Q: What is the starting design, and how does it sit on its target?

A: The target is a bacterial DUF721 domain-containing protein: MPFFTVKKVMAQVLKEYNLADDVETCRIFSKWKEIVGERIAEHTNPVRVRERILYVEVDDPLWLAQMKYMKEEILLKIEGMVKGGVIRDIRFFLHHA

The starting design is a 74-residue helical minibinder: MDEFEAFMSGLLKKRKEALESAAAKGSSSETLERLVSKFEILLDKYGKAPKKKKGKVQREIYGVLEKIILEARQ

Backbone model:
């Protein structure tokens, strides 16, 4: 290879870890408090995206019930923050200790 | 060591090796070096954080990861 830069090497590492296209997912996770607000963020945590479904753990059954009613509002805020089509649904589940 | 911590530790090691390899060939980025250093500090914080606080640290790690991805693309 006649040309070599730190940015190219770093990009290759990200590709090997399947992270090259994950900026949108990283933003959803890093901006979670902004998306849902401080109160909700204290009881919830996004854990993964799989097949465009965002999986969010919730620490309390009462909050789990509440989150189901807020799904559409949260999806709209995500669409305003990242490209459309990144997330099509959110699944909330109870966190086990 | 949980699954997230194990994955990110491997990624961190590869990123540090990439920085060292590039520096040996005369190519460096002060921005990427600072971001990888911050990534390392946060991952250490994650490992030490109590279970209830790990989610917050995880989100900070994703914030640094986003910046690394964007910087590497430029």
């Amino acid at each position: 290879m006649p040309f070599f830069t730190v940015k190219k090497v770093m990009a290759q590492v990200l590709k090997e870890y399947n992270l090259a296209d994950d900026v949108e997912t990283c933003r959803i996770f890093s901006k979670w408090k902004e998306i849902v607000g401080e109160r909700i963020a204290e009881h919830t945590n996004p854990v993964r995206v799989r097949e465009r479904i965002l999986y969010v753990e919730v620490d309390d059954p009462l909050w789990l019930a509440q989150m189901k009613y807020m799904k559409e509002e949260i999806l709209l805020k995500i669409e305003g923050m990242v490209k459309g089509g990144v997330i099509r649904d959110i699944r909330f589940f109870l966190h086990h200790a | 060591m949980d699954e997230f911590e194990a994955f990110m530790s491997g990624l961190l090691k590869k990123r540090k090796e990439a920085l060292e390899s590039a520096a040996a060939k005369g190519s460096s980025s002060e921005t990427l070096e600072r971001l990888v250093s911050k990534f390392e500090i946060l991952l250490d914080k994650y490992g030490k954080a109590p279970k209830k606080k790990k989610g917050k640290v995880q989100r900070e790690i994703y914030g640094v990861l986003e910046k690394i991805i964007l910087e590497a693309r430029q």

The binder's first helix lies along the target's Val6, Val9, Met10, Val13 and Tyr17. Its third helix crosses the target's Val23, Cys26 and Phe29 and reaches Asn45. All structures and binding changes here are predicted by computer rather than measured.

Q: What does the first step, p.Glu71His/p.Arg73Met, do?

A: Binder Glu71 and Arg73 form salt bridges with target Lys7 and Asp21, respectively. The double mutant ranks worse. Its placement is uncertain, so the loss of those charge pairs is only a possible cause.

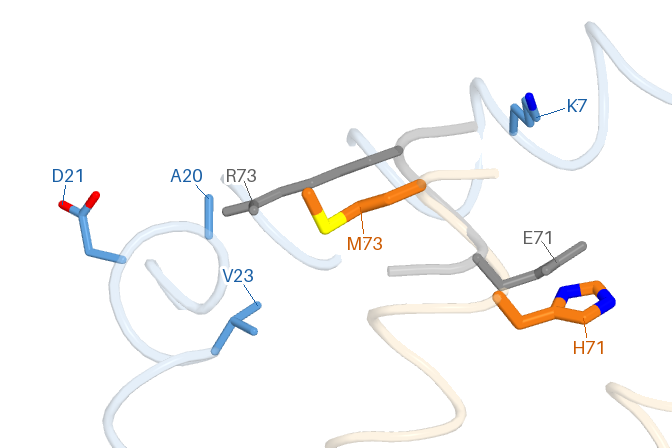
p.Glu71His/p.Arg73Met near target Lys7, Ala20, Asp21 and Val23, with old side chains gray, new ones orange and target residues blue. Only one of the repeated predictions is pictured each time, with dashes for its possible hydrogen bonds; some don't hold up in repeat predictions, and the text doesn't count them.

Q: And p.Gln58Arg?

A: Binder Gln58 hydrogen-bonds to target Asn45. The mutant is predicted to bind far better and becomes the working design. Arginine lies against target Val47, hydrogen-bonds to the Pro46 backbone and forms a salt bridge with Glu57. Its reach and positive charge probably suit this strand region.

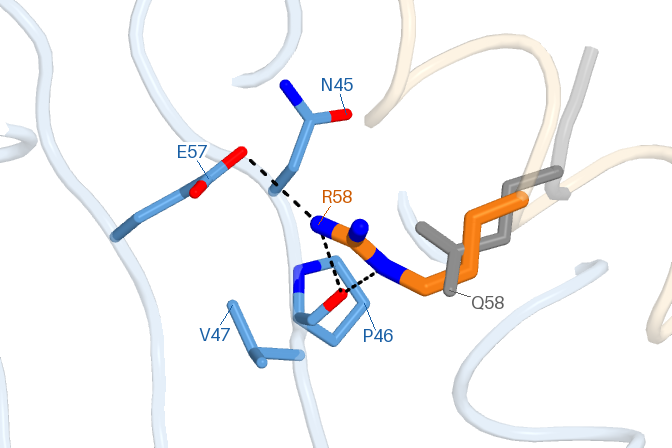
p.Gln58Arg beside target Asn45, Pro46, Val47 and Glu57.

Q: What about p.Lys51Glu?

A: Binder Lys51 rests against Ala97, the target's last residue. Predicted affinity is lower, and lysine stays. Glutamate touches the same alanine, so the contacts do not explain the drop.

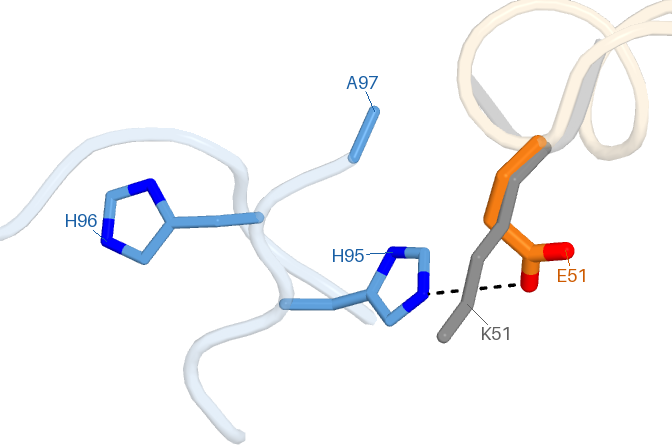
p.Lys51Glu near target His95, His96 and Ala97.

Q: How does p.Ser29Tyr fare?

A: Ser29, in a binder loop, only grazes target Val6. The mutation is computed to be strongly unfavorable. Tyrosine finds no lasting partner, while binder Ser27 and Leu32 lose their hold on Val6, suggesting that the bulky ring disturbs how the loop sits.

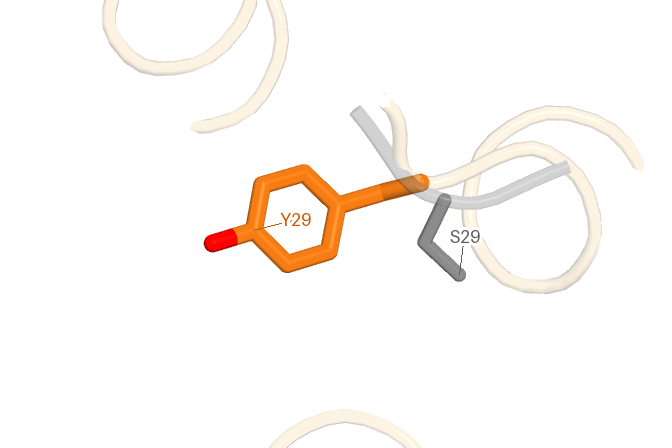
p.Ser29Tyr, with the old binder overlaid on the new pose and no target residue near enough to draw.

Q: What happens with p.Gly63Ala?

A: Gly63, in the binder's third helix, brushes target Ser30. The mutant ranks far worse. Alanine still only skims Ser30, but distant contacts disappear, including binder Leu32's with target Met10. The added methyl may shift the helix, though the local contacts give no clear explanation.

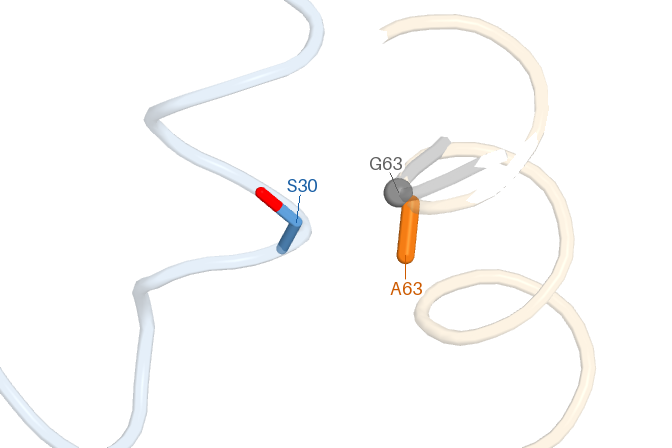
p.Gly63Ala beside target Ser30.

Q: And p.Leu70Thr/p.Glu71Val?

A: Binder Leu70 touches target Val23, and binder Glu71 pairs with target Lys7. The result is predicted to bind far worse, with no reliable placement. Losing hydrophobic contact, charge or helix stability could each matter, and the two mutations cannot be separated.

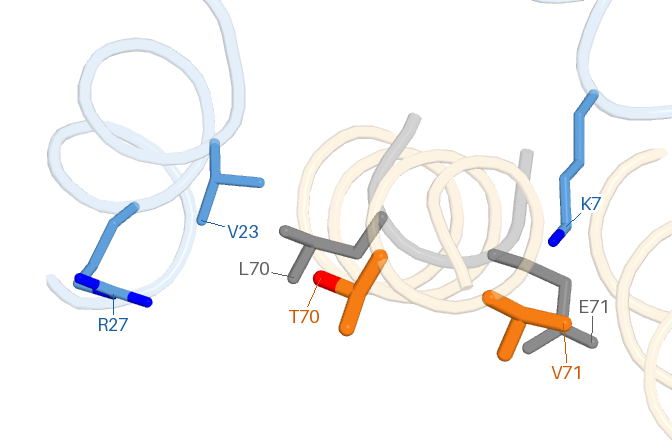
p.Leu70Thr/p.Glu71Val near target Lys7, Val23 and Arg27.

Q: What does p.Arg15Phe do?

A: Arg15, in the binder's first helix, lies against target Met10. The mutation is predicted to be beneficial and joins the working design. Phenylalanine covers target Met10, Val13 and Leu14, a hydrophobic patch that probably suits a ring better than a charge. The gain comes even though binder Arg58 loses its strand contacts in this model.

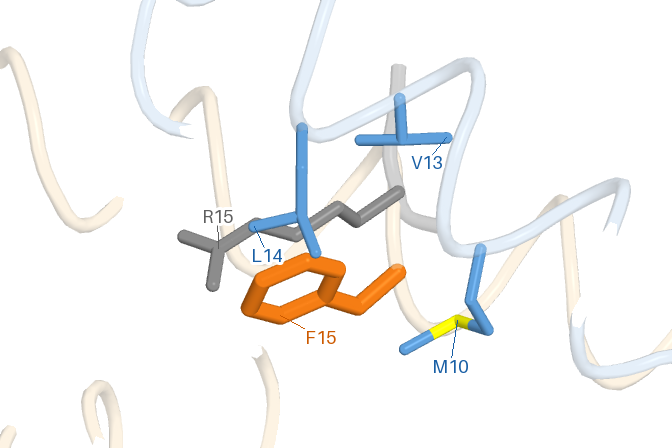
p.Arg15Phe against target Met10, Val13 and Leu14.

Q: What about p.Arg58Tyr/p.Tyr62Leu?

A: Binder Arg58 now only skims target Asn45, Pro46 and Val47, while binder Tyr62 sits against target Cys26, Phe29 and Ser30. Predicted affinity is much lower. The new Tyr58 contacts Asn45 and Pro46, but Leu62 keeps only Phe29. Either the lost charge or the reduced coverage could be responsible.

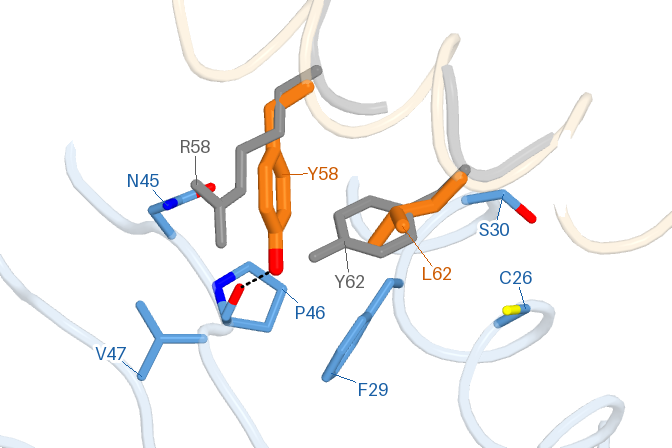
p.Arg58Tyr/p.Tyr62Leu among target Cys26, Phe29, Ser30, Asn45, Pro46 and Val47.

Q: How does p.Ala22Thr compare?

A: Binder Ala22 touches target Val6. The mutation is predicted to be neutral and is not kept. Threonine also reaches target Val9, but binder Leu19 loses target Met10, perhaps offsetting the gain.

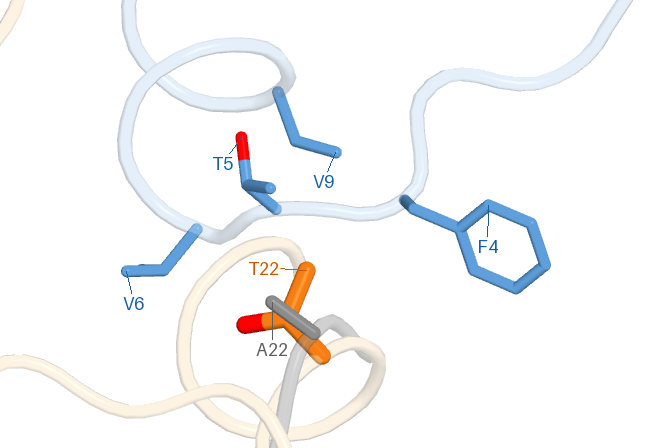
p.Ala22Thr near target Phe4, Thr5, Val6 and Val9.

Q: And p.Tyr62His?

A: Binder Tyr62 spans target Cys26, Phe29 and Ser30. With histidine, the design ranks worse. The smaller, more polar ring keeps Cys26 and Phe29 but loses Ser30, and probably covers this surface less well.

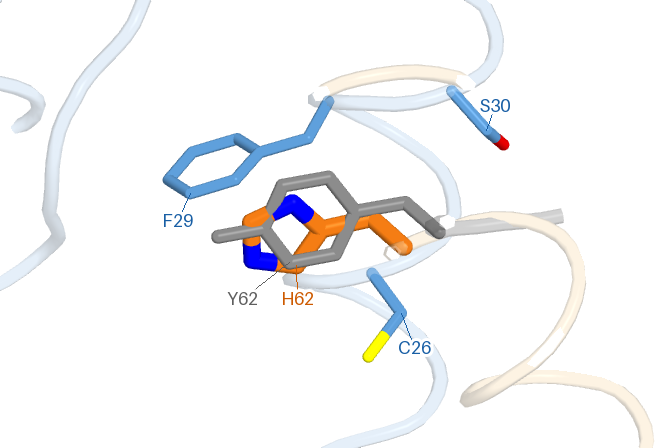
p.Tyr62His beside target Cys26, Phe29 and Ser30.

Q: What comes of p.Ala18Val?

A: Binder Ala18 meets target Val9. Predicted affinity is about the same, so alanine remains. Valine adds a contact with target Met10, which binder Phe15 already covers, so it may have little to contribute.

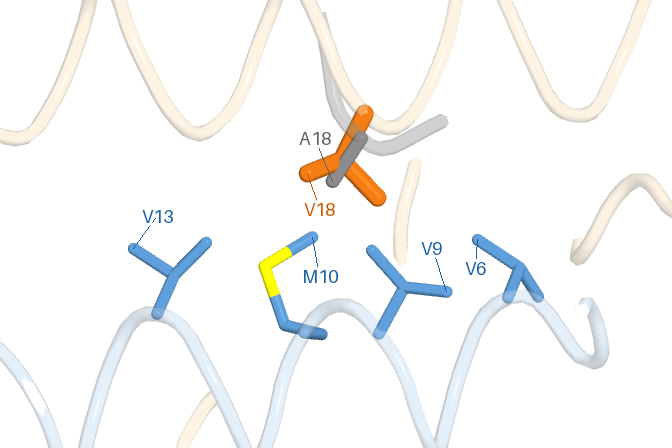
p.Ala18Val near target Val6, Val9, Met10 and Val13.

Q: What does p.Leu11Ser/p.Ala72Ile do?

A: Binder Leu11 lies against target Tyr17 and Leu19, and binder Ala72 against target Met10 and Ala11. The pair is predicted to be strongly deleterious. Serine loses Leu19, while isoleucine gains target Leu14. A gap at one position or crowding at the other could explain it.

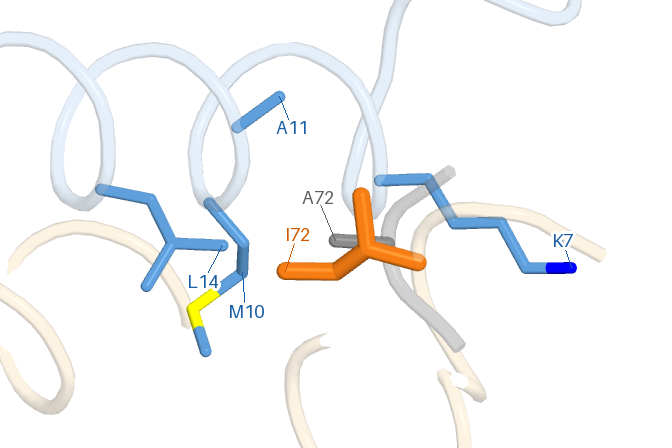
p.Ala72Ile near target Lys7, Met10, Ala11 and Leu14.

Q: And p.Ile69Glu?

A: Binder Ile69 nestles among target Leu14, Leu19 and Val23. The mutant is predicted to bind far worse. Glutamate hydrogen-bonds to the backbone of target Asp21, Asp22 and Val23, but loses Leu19 and brings its negative charge close to Asp21. The new bonds probably cannot pay for that repulsion and for placing a charge among hydrophobic residues.

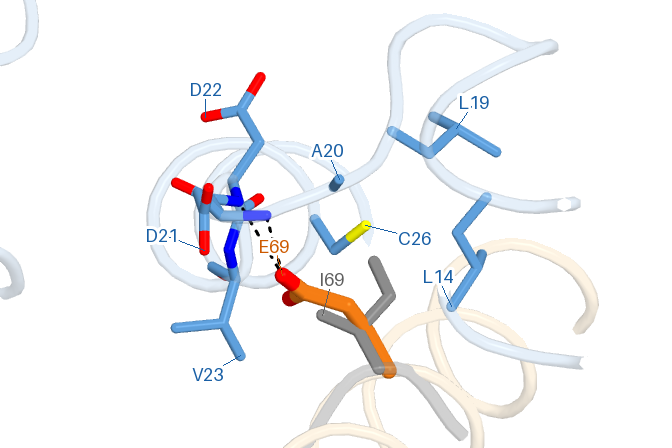
p.Ile69Glu among target Leu14, Leu19, Ala20, Asp21, Asp22, Val23 and Cys26.

Q: What about p.Lys14Val?

A: Binder Lys14 touches target Val13 and Tyr17. The mutant ranks about level, and lysine is retained. Valine keeps both contacts, suggesting that this site uses the side chain's carbons rather than its charge.

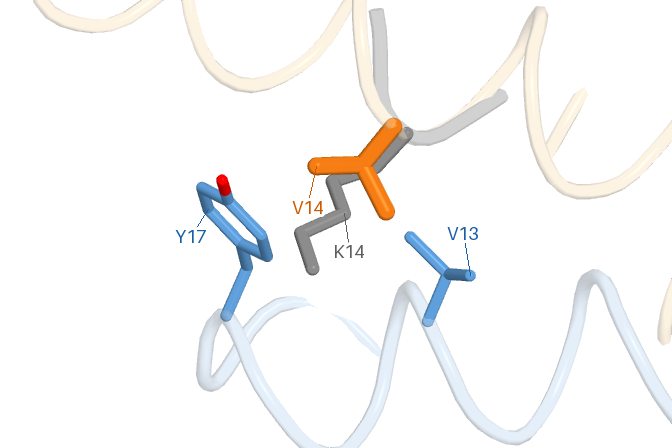
p.Lys14Val beside target Val13 and Tyr17.

Q: How does p.Gly47Ser/p.Lys51Glu fare?

A: Gly47, in the binder's second helix, has no lasting target contact. Binder Lys51 touches target Ala97 and hydrogen-bonds to its backbone. The pair is computed to be favorable, and both enter the working design.

Ser47 stays clear of the target, and Glu51 still touches Ala97. Elsewhere, binder Lys25 meets target Phe4, and binder Arg58 regains target Pro46 and Glu57, so the effect may be indirect. p.Lys51Glu alone ranks worse, but in a design lacking Phe15, so neither mutation can be given the credit.

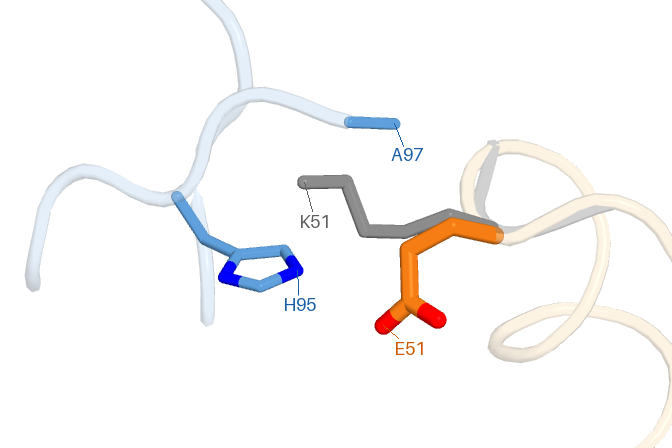
p.Lys51Glu near target His95 and Ala97, with the old binder overlaid on the new pose.

Q: And p.Leu70Phe?

A: Binder Leu70 rests on target Val23. Predicted affinity is lower, and leucine stays. The ring makes only glancing contact with Val23, so its shape probably fits less well despite its greater size.

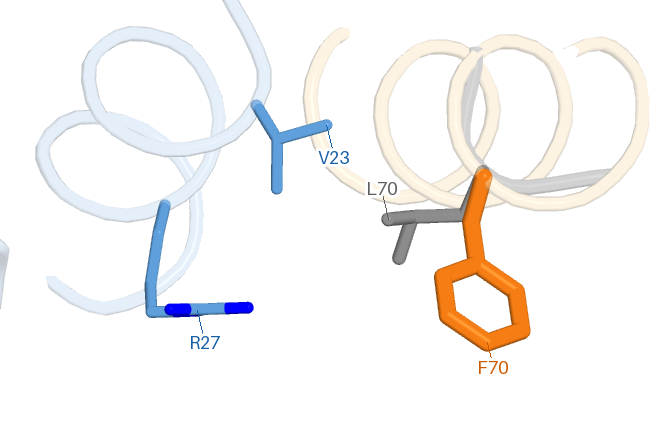
p.Leu70Phe near target Val23 and Arg27.

Q: What does p.Leu65Arg do?

A: Binder Leu65 contacts target Leu19 and Cys26. The mutation is predicted to be neutral and is not adopted. Arginine keeps both contacts and adds a salt bridge with target Asp22, whose benefit may be cancelled by the cost of shedding water from the charges.

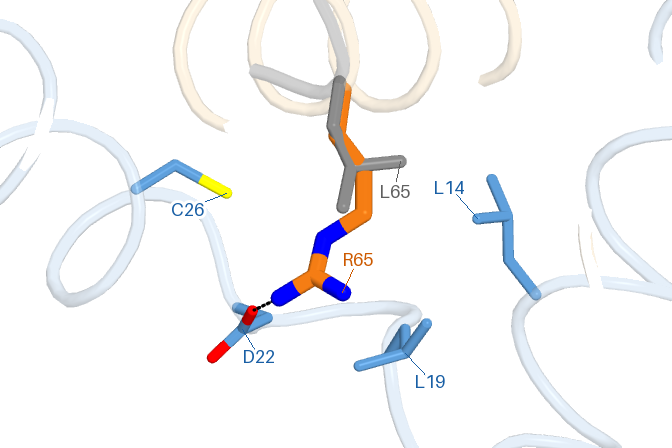
p.Leu65Arg near target Leu14, Leu19, Asp22 and Cys26.

Q: Which design is best overall?

A: It carries p.Arg15Phe/p.Gly47Ser/p.Lys51Glu/p.Gln58Arg and is predicted to bind far better than the start, with a confidently modelled interface.

Its sequence is: MDEFEAFMSGLLKKFKEALESAAAKGSSSETLERLVSKFEILLDKYSKAPEKKKGKVRREIYGVLEKIILEARQ

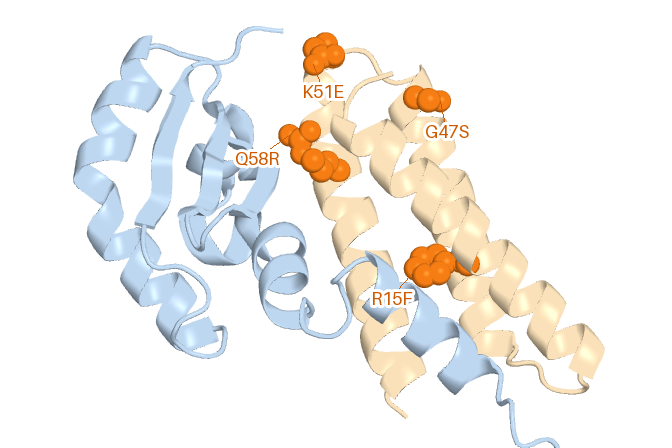
The final complex, with the target pale blue, the binder pale orange and the side chains that differ from the start as orange spheres.

Q: What does this target want from a binder?

A: The predictions favor a hydrophobic center: binder Phe15 over target Met10, Val13 and Leu14, Ile69 among target Leu14, Leu19 and Val23, Leu70 on target Val23, and Tyr62 across target Cys26 and Phe29. At the edge, they favor arginine at binder position 58, within reach of target Glu57. Binder Leu11, Glu71 and Arg73 seem worth keeping, although they change only in double mutants, and the benefit of Ser47 and Glu51 is predicted only as a pair.

Binder positions 14, 18, 22 and 65 tolerate the replacements tried, but extra contacts there bring no predicted gain. The predictions argue against a negative charge at binder position 69, a smaller polar ring at 62, a bulky ring at 29 or 70, and even an added methyl at Gly63.